# Substitutions in a minibinder against thioredoxin

The target was bacterial thioredoxin.

Target sequence: MAENSATVAVTDDSFNQDVLSSSTPVLVDFWATWCGPCKMVAPVLEEIASEKAGDLKVAKIDVDANPATARDFQVVSIPTLILFKDGQPVKRIVGAKGKAALLREIADDLG

Starting minibinder sequence: SRLRRALLREMLEVYEEHLEEYRRLKRGGSAEEIRELRKRVNDEFERRAKRKFGKEALEEFWEFISEKYGPYLLKPFDEFVARLRQ

Co-folded model of the target and the binder:
């Protein structure tokens, strides 16, 4: 088994508990199994999640299997990352970005 | 850029090789079969692209695709292919 993944898979059913009710900011990756750019982002998110453990939670939701959450947050393009803080979406990042770019986008919201 | 155009050409070639299978599945197949086809097509493109151009080129290409064509990735397969052709 790979080292415990630093990212957490979430579903339509678990989203409220795992993301909206979290006391830690949660960066949510909206993705699909056939999405090439989404696969490019995955290892970057594992690095970020590992480095920011305790300060940031990184979650992933497959929009093919879990369409309700994507609809609720108006995700119309993948990959899309949404940072949730205190149950509210505070930053939306559209498209595949490298690690440095992602960290720059969310830095002000982490504290 | 010349590299970006080469990668687009490769992507189009792989997608077009599977377009007739997609049309057949659209008429009588299941959503799961279509999803599996899309995954297989993407995996084949990535394999060819990594071999011909390298991993870094593919990563930069995916960044470009996600910025310009991100909404079309959520569209049906044939609509995405048509968009790539211009």
């Amino acid at each position: 088994m790979a080292e415990n993944s630093a990212t957490v898979a979430v579903t339509d059913d678990s989203f409220n508990q795992d993301v909206l009710s979290s006391s830690t900011p949660v960066l949510v990756d909206f993705w699909a199994t056939w999405c090439g750019p989404c696969k490019m982002v995955a290892p970057v998110l594992e690095e970020i999640a590992s480095e920011k453990a305790g300060d940031l939670k990184v979650a992933k939701i497959d929009v093919d299997a879990n369409p309700a959450t994507a609809r609720d947050f108006q995700v119309v393009s993948i990959p899309t990352l949404i940072l949730f803080k205190d149950g509210q979406p505070v930053k939306r990042i559209v498209g595949a970005k490298g690690k440095a770019a992602l960290l720059r986008e969310i830095a002000d919201d982490l504290g | 850029s010349r590299l970006r155009r080469a990668l687009l050409r490769e992507m189009l070639e792989v997608y077009e090789e599977h377009l007739e299978e997609y049309r057949r599945l659209k008429r009588g197949g299941s959503a799961e079969e279509i999803r599996e086809l899309r995954k297989r097509v993407n995996d084949e493109f990535e394999r060819r692209a990594k071999r011909k151009f390298g991993k870094e080129a593919l990563e930069e290409f995916w960044e470009f695709i996600s910025e310009k064509y991100g909404p079309y990735l959520l569209k049906p397969f044939d609509e995405f292919v048509a968009r790539l052709r211009q």

All structures and binding changes described here were computed by a model, not measured.

## Step 1: Y15F + R35L + P71K

Y15F + R35L + P71K was predicted to impair binding relative to the starting design. On binder helix 2, R35 had hydrogen-bonded to target T33 and formed salt bridges with target D62 and D64. Leucine could do neither and instead lay against target W34 and D64. On helix 3, P71 had rested on target S77, whereas lysine only grazed V76 and S77. Position 15, on helix 1, made no lasting target contact in either form. The lost polar bonds may have outweighed the new packing. The starting sequence remained the working design.

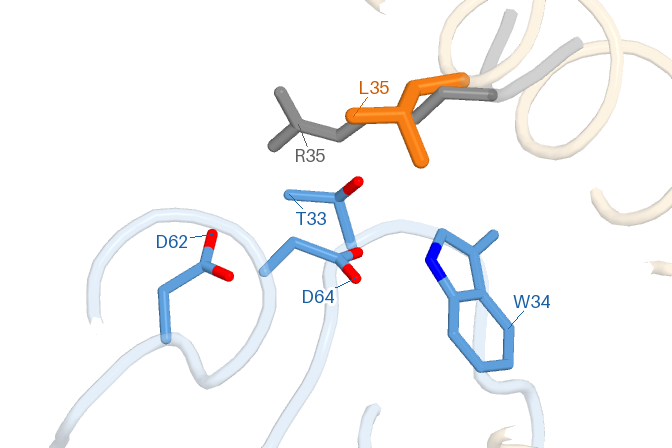
R35L is shown near target T33, W34, D62 and D64, with the old side chain gray, the new one orange and target residues blue. Here and below, any dashes link polar atoms that lie close in one sampled model; some don't hold up in repeat predictions, and the text doesn't count them.

## Step 2: E59R + E63Q + L74Q

With E59R + E63Q + L74Q, predicted binding was reduced, and the set was dropped. On helix 3, R59 lay against target M40 as glutamate had, and position 63 remained peripheral. In the following loop, Q74 kept leucine's contacts with target V76, S77 and I78, adding W34 and a hydrogen bond to the S77 backbone. Elsewhere, binder R35 lost its salt bridge to target D64, and binder P71 left target S77. A new hydrogen bond need not be a net gain, because a polar group gives up bonds to water when it enters a greasy site.

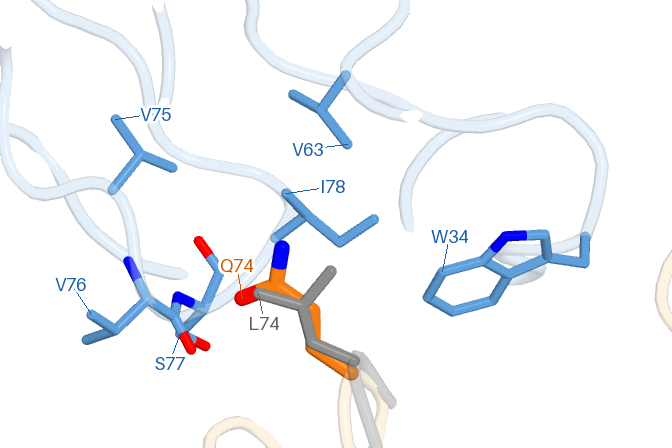
L74Q is shown with target W34, V63, V75, V76, S77 and I78.

## Step 3: E63A + L73A

The modelled interface deteriorated sharply with E63A + L73A, which was discarded. On helix 3, L73 had covered target P37, while E63 had only brushed target M40, A96 and K97. The variant could not be placed reliably on the target, so its contacts were unknown. Shortening leucine to alanine plausibly removed useful hydrophobic surface, although the two substitutions were not separated.

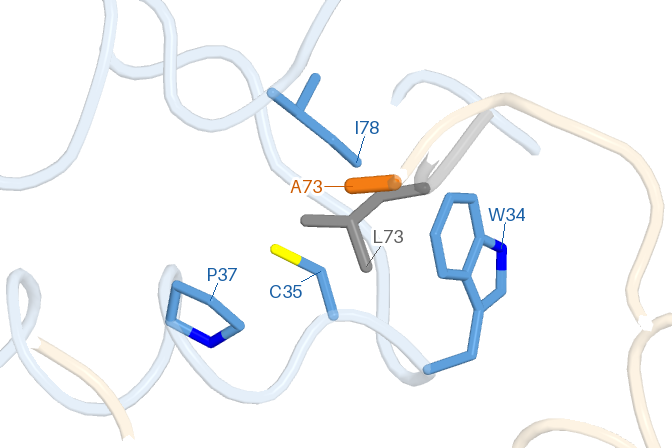
L73A is shown with target W34, C35, P37 and I78.

## Step 4: E59D + L73E

E59D + L73E left predicted binding essentially unchanged, and the working design stood. D59 still met target M40, and E73 still lay on target P37. Binder L74 gained contact with target W34, while binder R35 lost its salt bridge to target D64. Glutamate has two methylene groups before its charged tip, which may have supplied packing at position 73 that alanine could not.

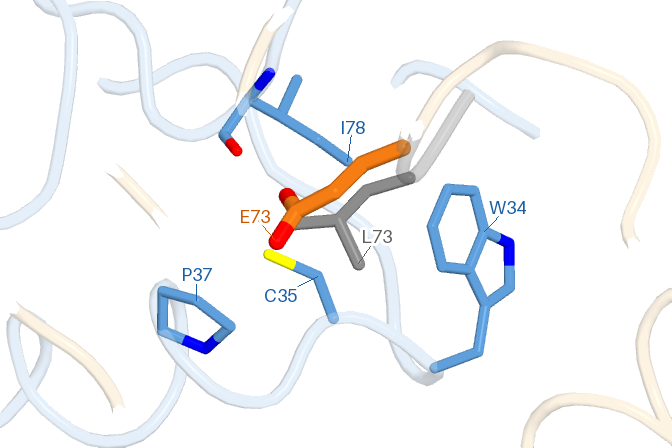
L73E is shown beside target W34, C35, P37 and I78.

## Step 5: W62M + P71F + L74P

The W62M + P71F + L74P variant was predicted to bind worse and was set aside. On helix 3, M62 kept tryptophan's contacts with target G36, P37 and M40. F71 traded proline's contact with target S77 for W34, C35, P37 and I78, including a backbone-to-backbone hydrogen bond with I78. P74, however, only skimmed target V76, where leucine had covered V76 through I78. Binder L73 shifted from target P37 to W34, V63 and the V76 backbone, and binder R35 lost its pairing with target D64. The new contacts apparently did not repay the smaller side chain at 62 and the rearranged loop.

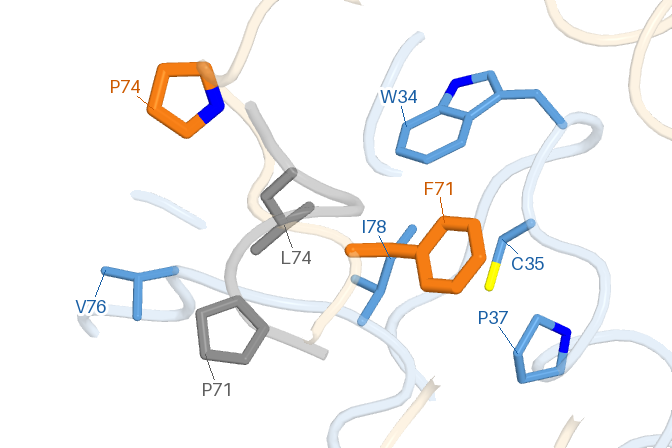
P71F + L74P is shown with target W34, C35, P37, V76 and I78, with the old binder laid onto the new pose.

## Step 6: R35E + E46D + P71M

Predicted affinity decreased greatly with R35E + E46D + P71M, and none was kept. No dependable binding arrangement emerged. R35E put a negative charge where arginine had paired with target D62 and D64, making repulsion a likely contributor. E46D also shortened the helix 2 side chain that had reached target K39, and P71M replaced the proline resting on target S77.

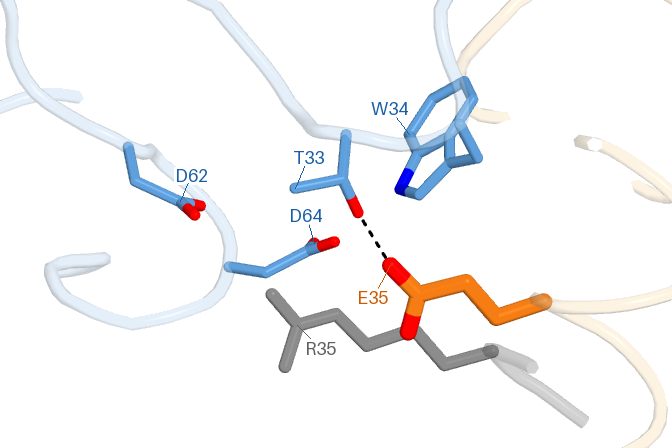
R35E is shown with target T33, W34, D62 and D64.

## Step 7: R35L + P71K + L73M

R35L + P71K + L73M was predicted to improve binding, and all three entered the working design. L35 exchanged arginine's polar bonds for packing against target D64, and K71 only grazed target V76 and S77. Where L73 had covered target P37 alone, M73 reached W34, C35 and P37. Binder L74 also gained target W34, and binder N42 hydrogen-bonded to the backbone of target G36.

Step 1 shared R35L + P71K, so the comparison pointed to methionine, whose flexible, unbranched chain can follow an uneven nonpolar surface. That remained an inference, since step 1 also carried Y15F.

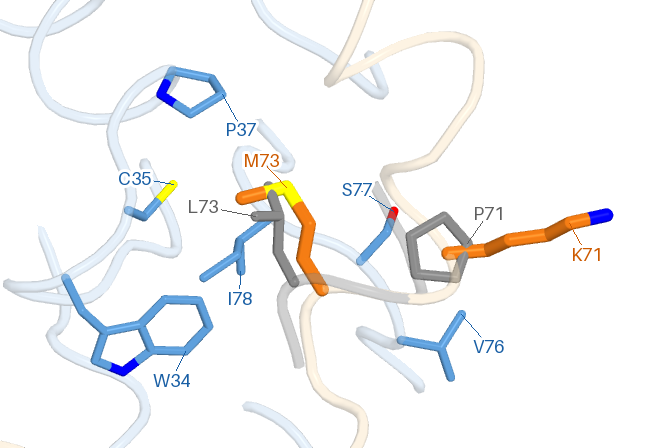
L73M + P71K is shown with target W34, C35, P37, V76, S77 and I78.

## Step 8: K39V + E46N + E63R

K39V + E46N + E63R was predicted to bind far worse than the new working design and was rejected. Binder K39, on helix 2, had lain along target T33 and W34, while binder E46 had paired with the target's own K39. E63 had only brushed target M40 and A96. The variant's placement was uncertain, but valine's short reach and asparagine's lack of charge could both have loosened helix 2 from the target.

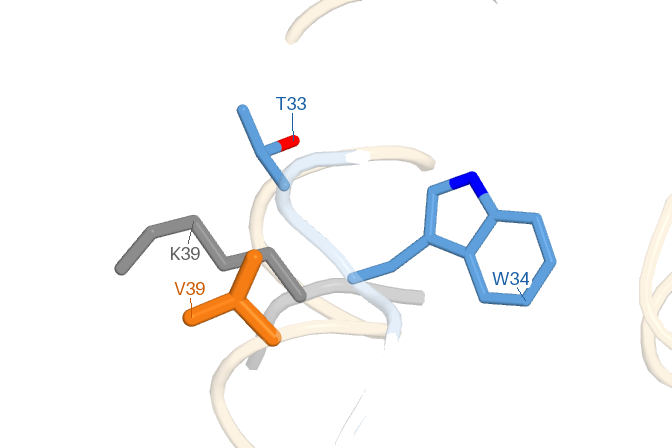
Binder K39V is shown with target T33 and W34.

## Step 9: L35F + E46K

With L35F + E46K, predicted binding was greatly reduced, so the working design stayed. The model found no convincing complex. E46K turned the salt-bridge partner of target K39 into a like charge, which probably repelled it. Phenylalanine may also have been too bulky where L35 had met target D64.

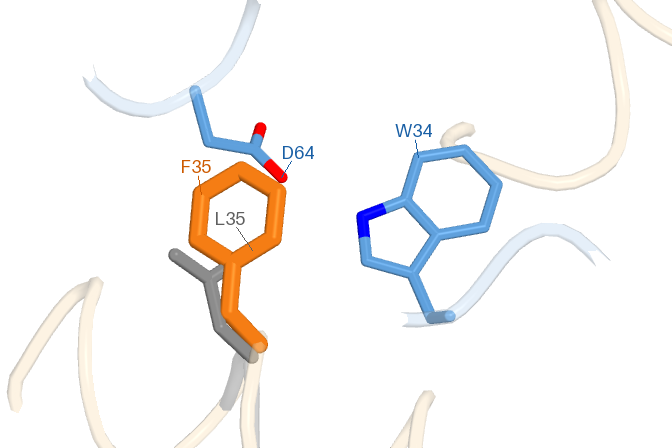
L35F is shown with target W34 and D64, with the variant laid onto the earlier design's pose.

## Step 10: K39E + E46L + E63I

Predicted affinity stayed about level with K39E + E46L + E63I, which was not adopted. Binder E39 only grazed target T33, W34 and K39, giving up lysine's packing on the first two. L46 lost the salt bridge to target K39, while I63 settled against target M40, which glutamate had scarcely reached. The bridge from position 46 was therefore dispensable in this combination, perhaps because the added nonpolar contact compensated.

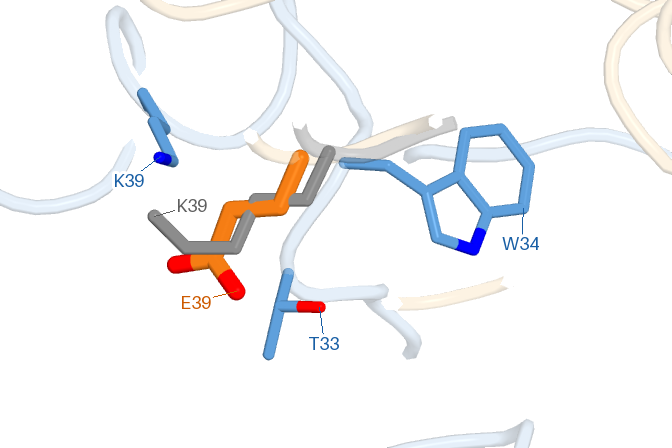
Binder K39E is shown with target T33, W34 and K39.

## Step 11: E46H + W62V

E46H + W62V was predicted to impair binding severely and was discarded. No trustworthy complex was available to inspect. Histidine, usually neutral, replaced the acid paired with target K39, and small, branched valine replaced the broad ring covering target G36, P37 and M40. Since step 10 had tolerated losing that acid, suspicion fell on W62V, though neither substitution was isolated.

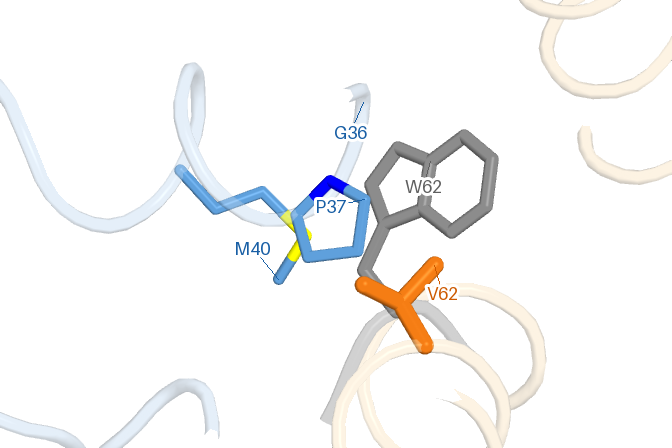
W62V is shown with target G36, P37 and M40.

## Step 12: A6E + E67Q + K75L

The modelled interface improved with A6E + E67Q + K75L, and all three were carried forward. On helix 3, E67 had formed a salt bridge with target K97, whereas Q67 made only glancing contact with A96 and K97. Binder N42 also lost its hydrogen bond to target G36. Position 6 on helix 1 and position 75 in the loop had no persistent target contact before or after. The contacts did not explain the gain.

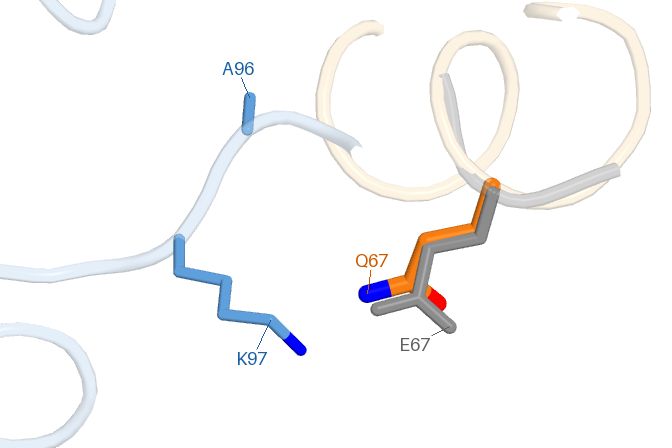
E67Q is shown with target A96 and K97.

## Step 13: S1G + Y15F

After S1G + Y15F, predicted binding was effectively unchanged, and neither was retained. Both the binder's first residue and position 15 remained without stable target contacts, although binder N42 regained its hydrogen bond to the target G36 backbone. The result suggested that Y15F had done little harm in step 1, strengthening the case for L73M in step 7.

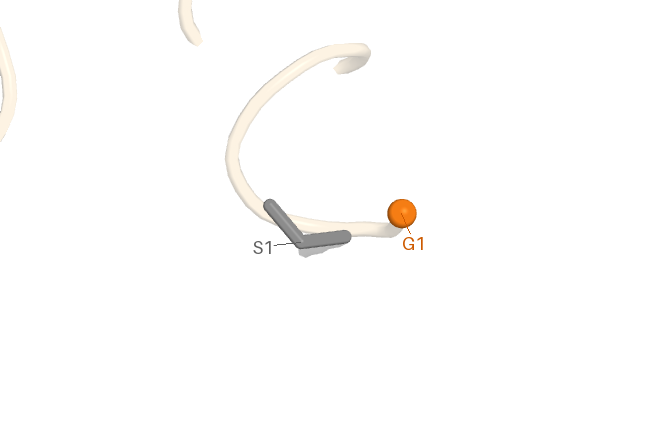
S1G is shown, with no target residue near enough to draw.

## Step 14: D43F + K71L

Predicted affinity decreased steeply with D43F + K71L, and the pair was dropped. On helix 2, D43 had formed a salt bridge with target K39, while K71 had only skimmed target V76 and S77. The variant had no reliable placement. Replacing a small acid with a large nonpolar ring beside the target's lysine seemed the likelier cause, but K71L could have contributed.

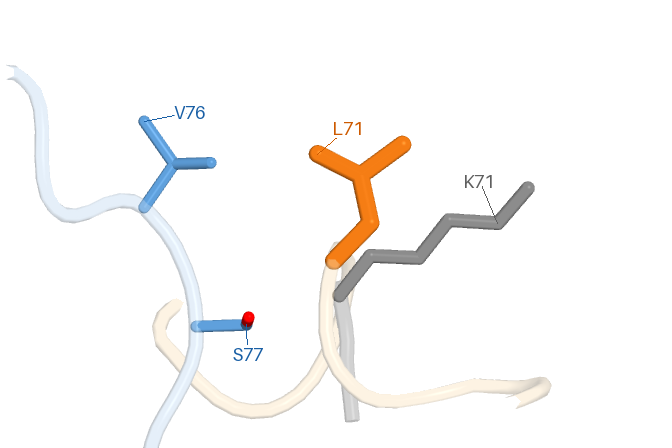
K71L is shown with target V76 and S77.

## Step 15: E46Y + W62H + G70Y

The modelled interface deteriorated greatly with E46Y + W62H + G70Y, leaving the working design as it was. Although the new contacts could not be established, each substitution carried a risk. Y46 removed a charge partner of target K39, and H62 offered a smaller, more polar ring where tryptophan had covered target G36 and P37. Y70 added bulk where a helix 3 glycine had passed close to target V76, S77 and I78.

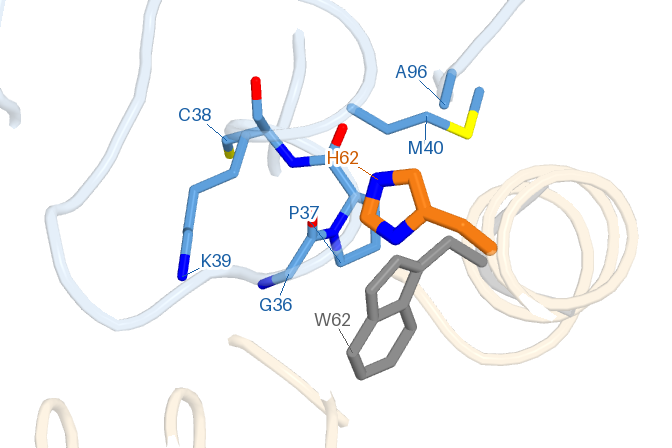
W62H is shown with target G36, P37, C38, K39, M40 and A96, with the variant laid onto the earlier design's pose.

## Step 16: R38H + S66Y

The R38H + S66Y variant was predicted to bind much worse and was not kept. S66, on helix 3, had nestled against target P37, G95 and A96 and hydrogen-bonded to the A96 backbone. Y66 instead met target M40, A96 and K97, bonding to the backbones of K97 and G98. On helix 2, H38 kept arginine's contact with target W34 and added S77. The whole binder sat differently, suggesting that tyrosine could not fit serine's niche.

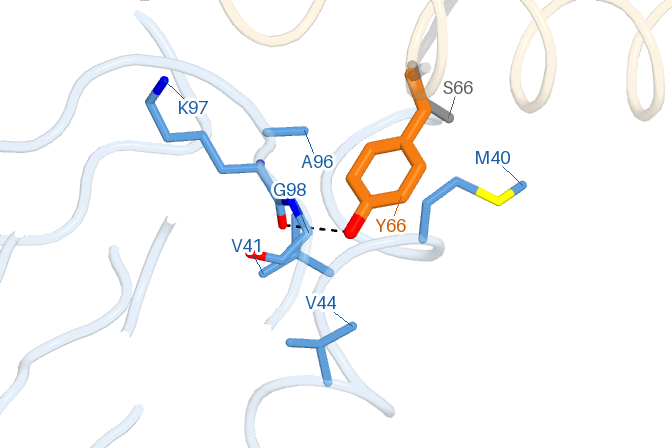
S66Y is shown with target M40, V41, V44, A96, K97 and G98, with the old binder laid onto the new pose.

## Step 17: N42I + D43E + S66M

N42I + D43E + S66M strongly reduced predicted binding and was rejected. The model could not settle on a complex. Methionine lacked the hydroxyl that had bonded to target A96 and, like tyrosine, may have overfilled the site. On helix 2, N42I altered a contact with target W34 and D43E lengthened a partner of target K39, so the blame could not be assigned to position 66 alone.

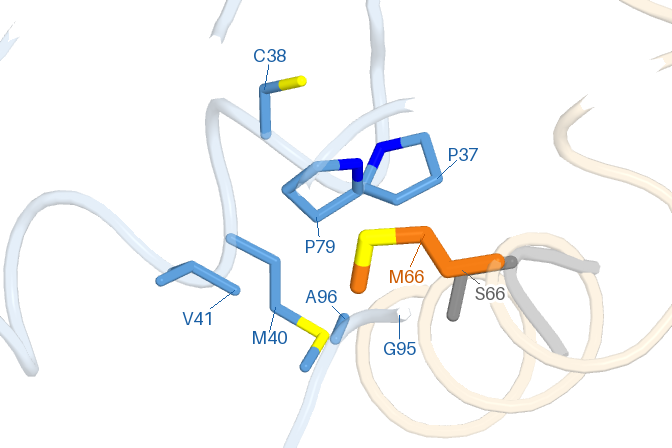
S66M is shown with target P37, C38, M40, V41, P79, G95 and A96, with the variant laid onto the earlier design's pose.

## Step 18: L37M + F80Y

Predicted affinity increased with L37M + F80Y, and both joined the working design. Neither position 37 on helix 2 nor position 80 on helix 4 consistently touched the target, before or after. Binder K39 did gain contact with target T33. A subtle adjustment within the binder was possible, but direct contacts offered no explanation.

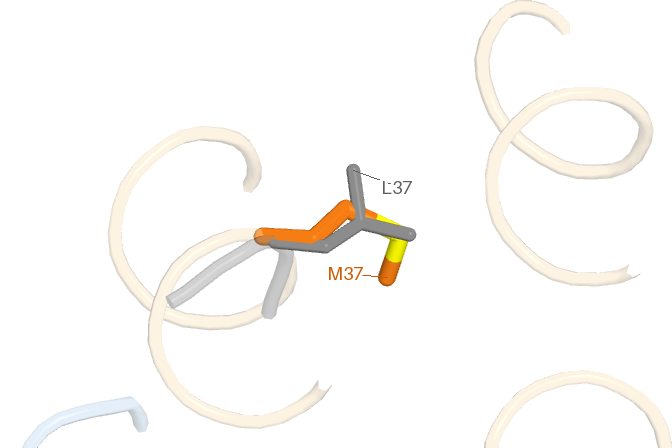
L37M is shown, with no target residue near enough to draw.

## The resulting design

The best design came from step 18 and was predicted to bind far better than the start. It carried A6E + R35L + L37M + E67Q + P71K + L73M + K75L + F80Y.

Final sequence: SRLRRELLREMLEVYEEHLEEYRRLKRGGSAEEILEMRKRVNDEFERRAKRKFGKEALEEFWEFISQKYGKYMLLPFDEYVARLRQ

Its interface was modelled with confidence and included hydrogen bonds from binder Q67 to the target V94 backbone and from the binder G70 backbone to target S77.

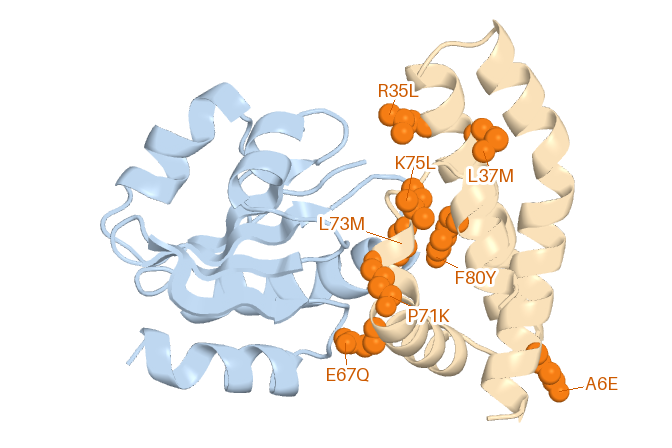
The final complex is shown with the target pale blue, the binder pale orange and side chains that differ from the start as orange spheres.

## What this target wants from a binder

The predictions favored nonpolar coverage of the target surface around W34, P37, M40 and V76 to I78. The binder supplied it with a broad tryptophan at 62, a flexible methionine at 73 and a leucine at 74, while its R38, K39 and N42 lay against target W34. Small residues suited the close approaches, with serine at 66 bonding to the target A96 backbone and glycine at 70 beside target S77.

Acids at binder positions 43 and 46 complemented target K39, although one combination tolerated leucine at 46. Salt bridges were not always needed, since the best design had given them up for leucine at 35 and glutamine at 67.

The predictions disfavored sets that shrank binder residue 62, cut 73 to alanine, put glutamine or proline at 74, or added bulk at 43, 66 or 70. They also disfavored like charges facing target D62, D64 or K39. Because every step combined substitutions, each of these preferences remained an inference.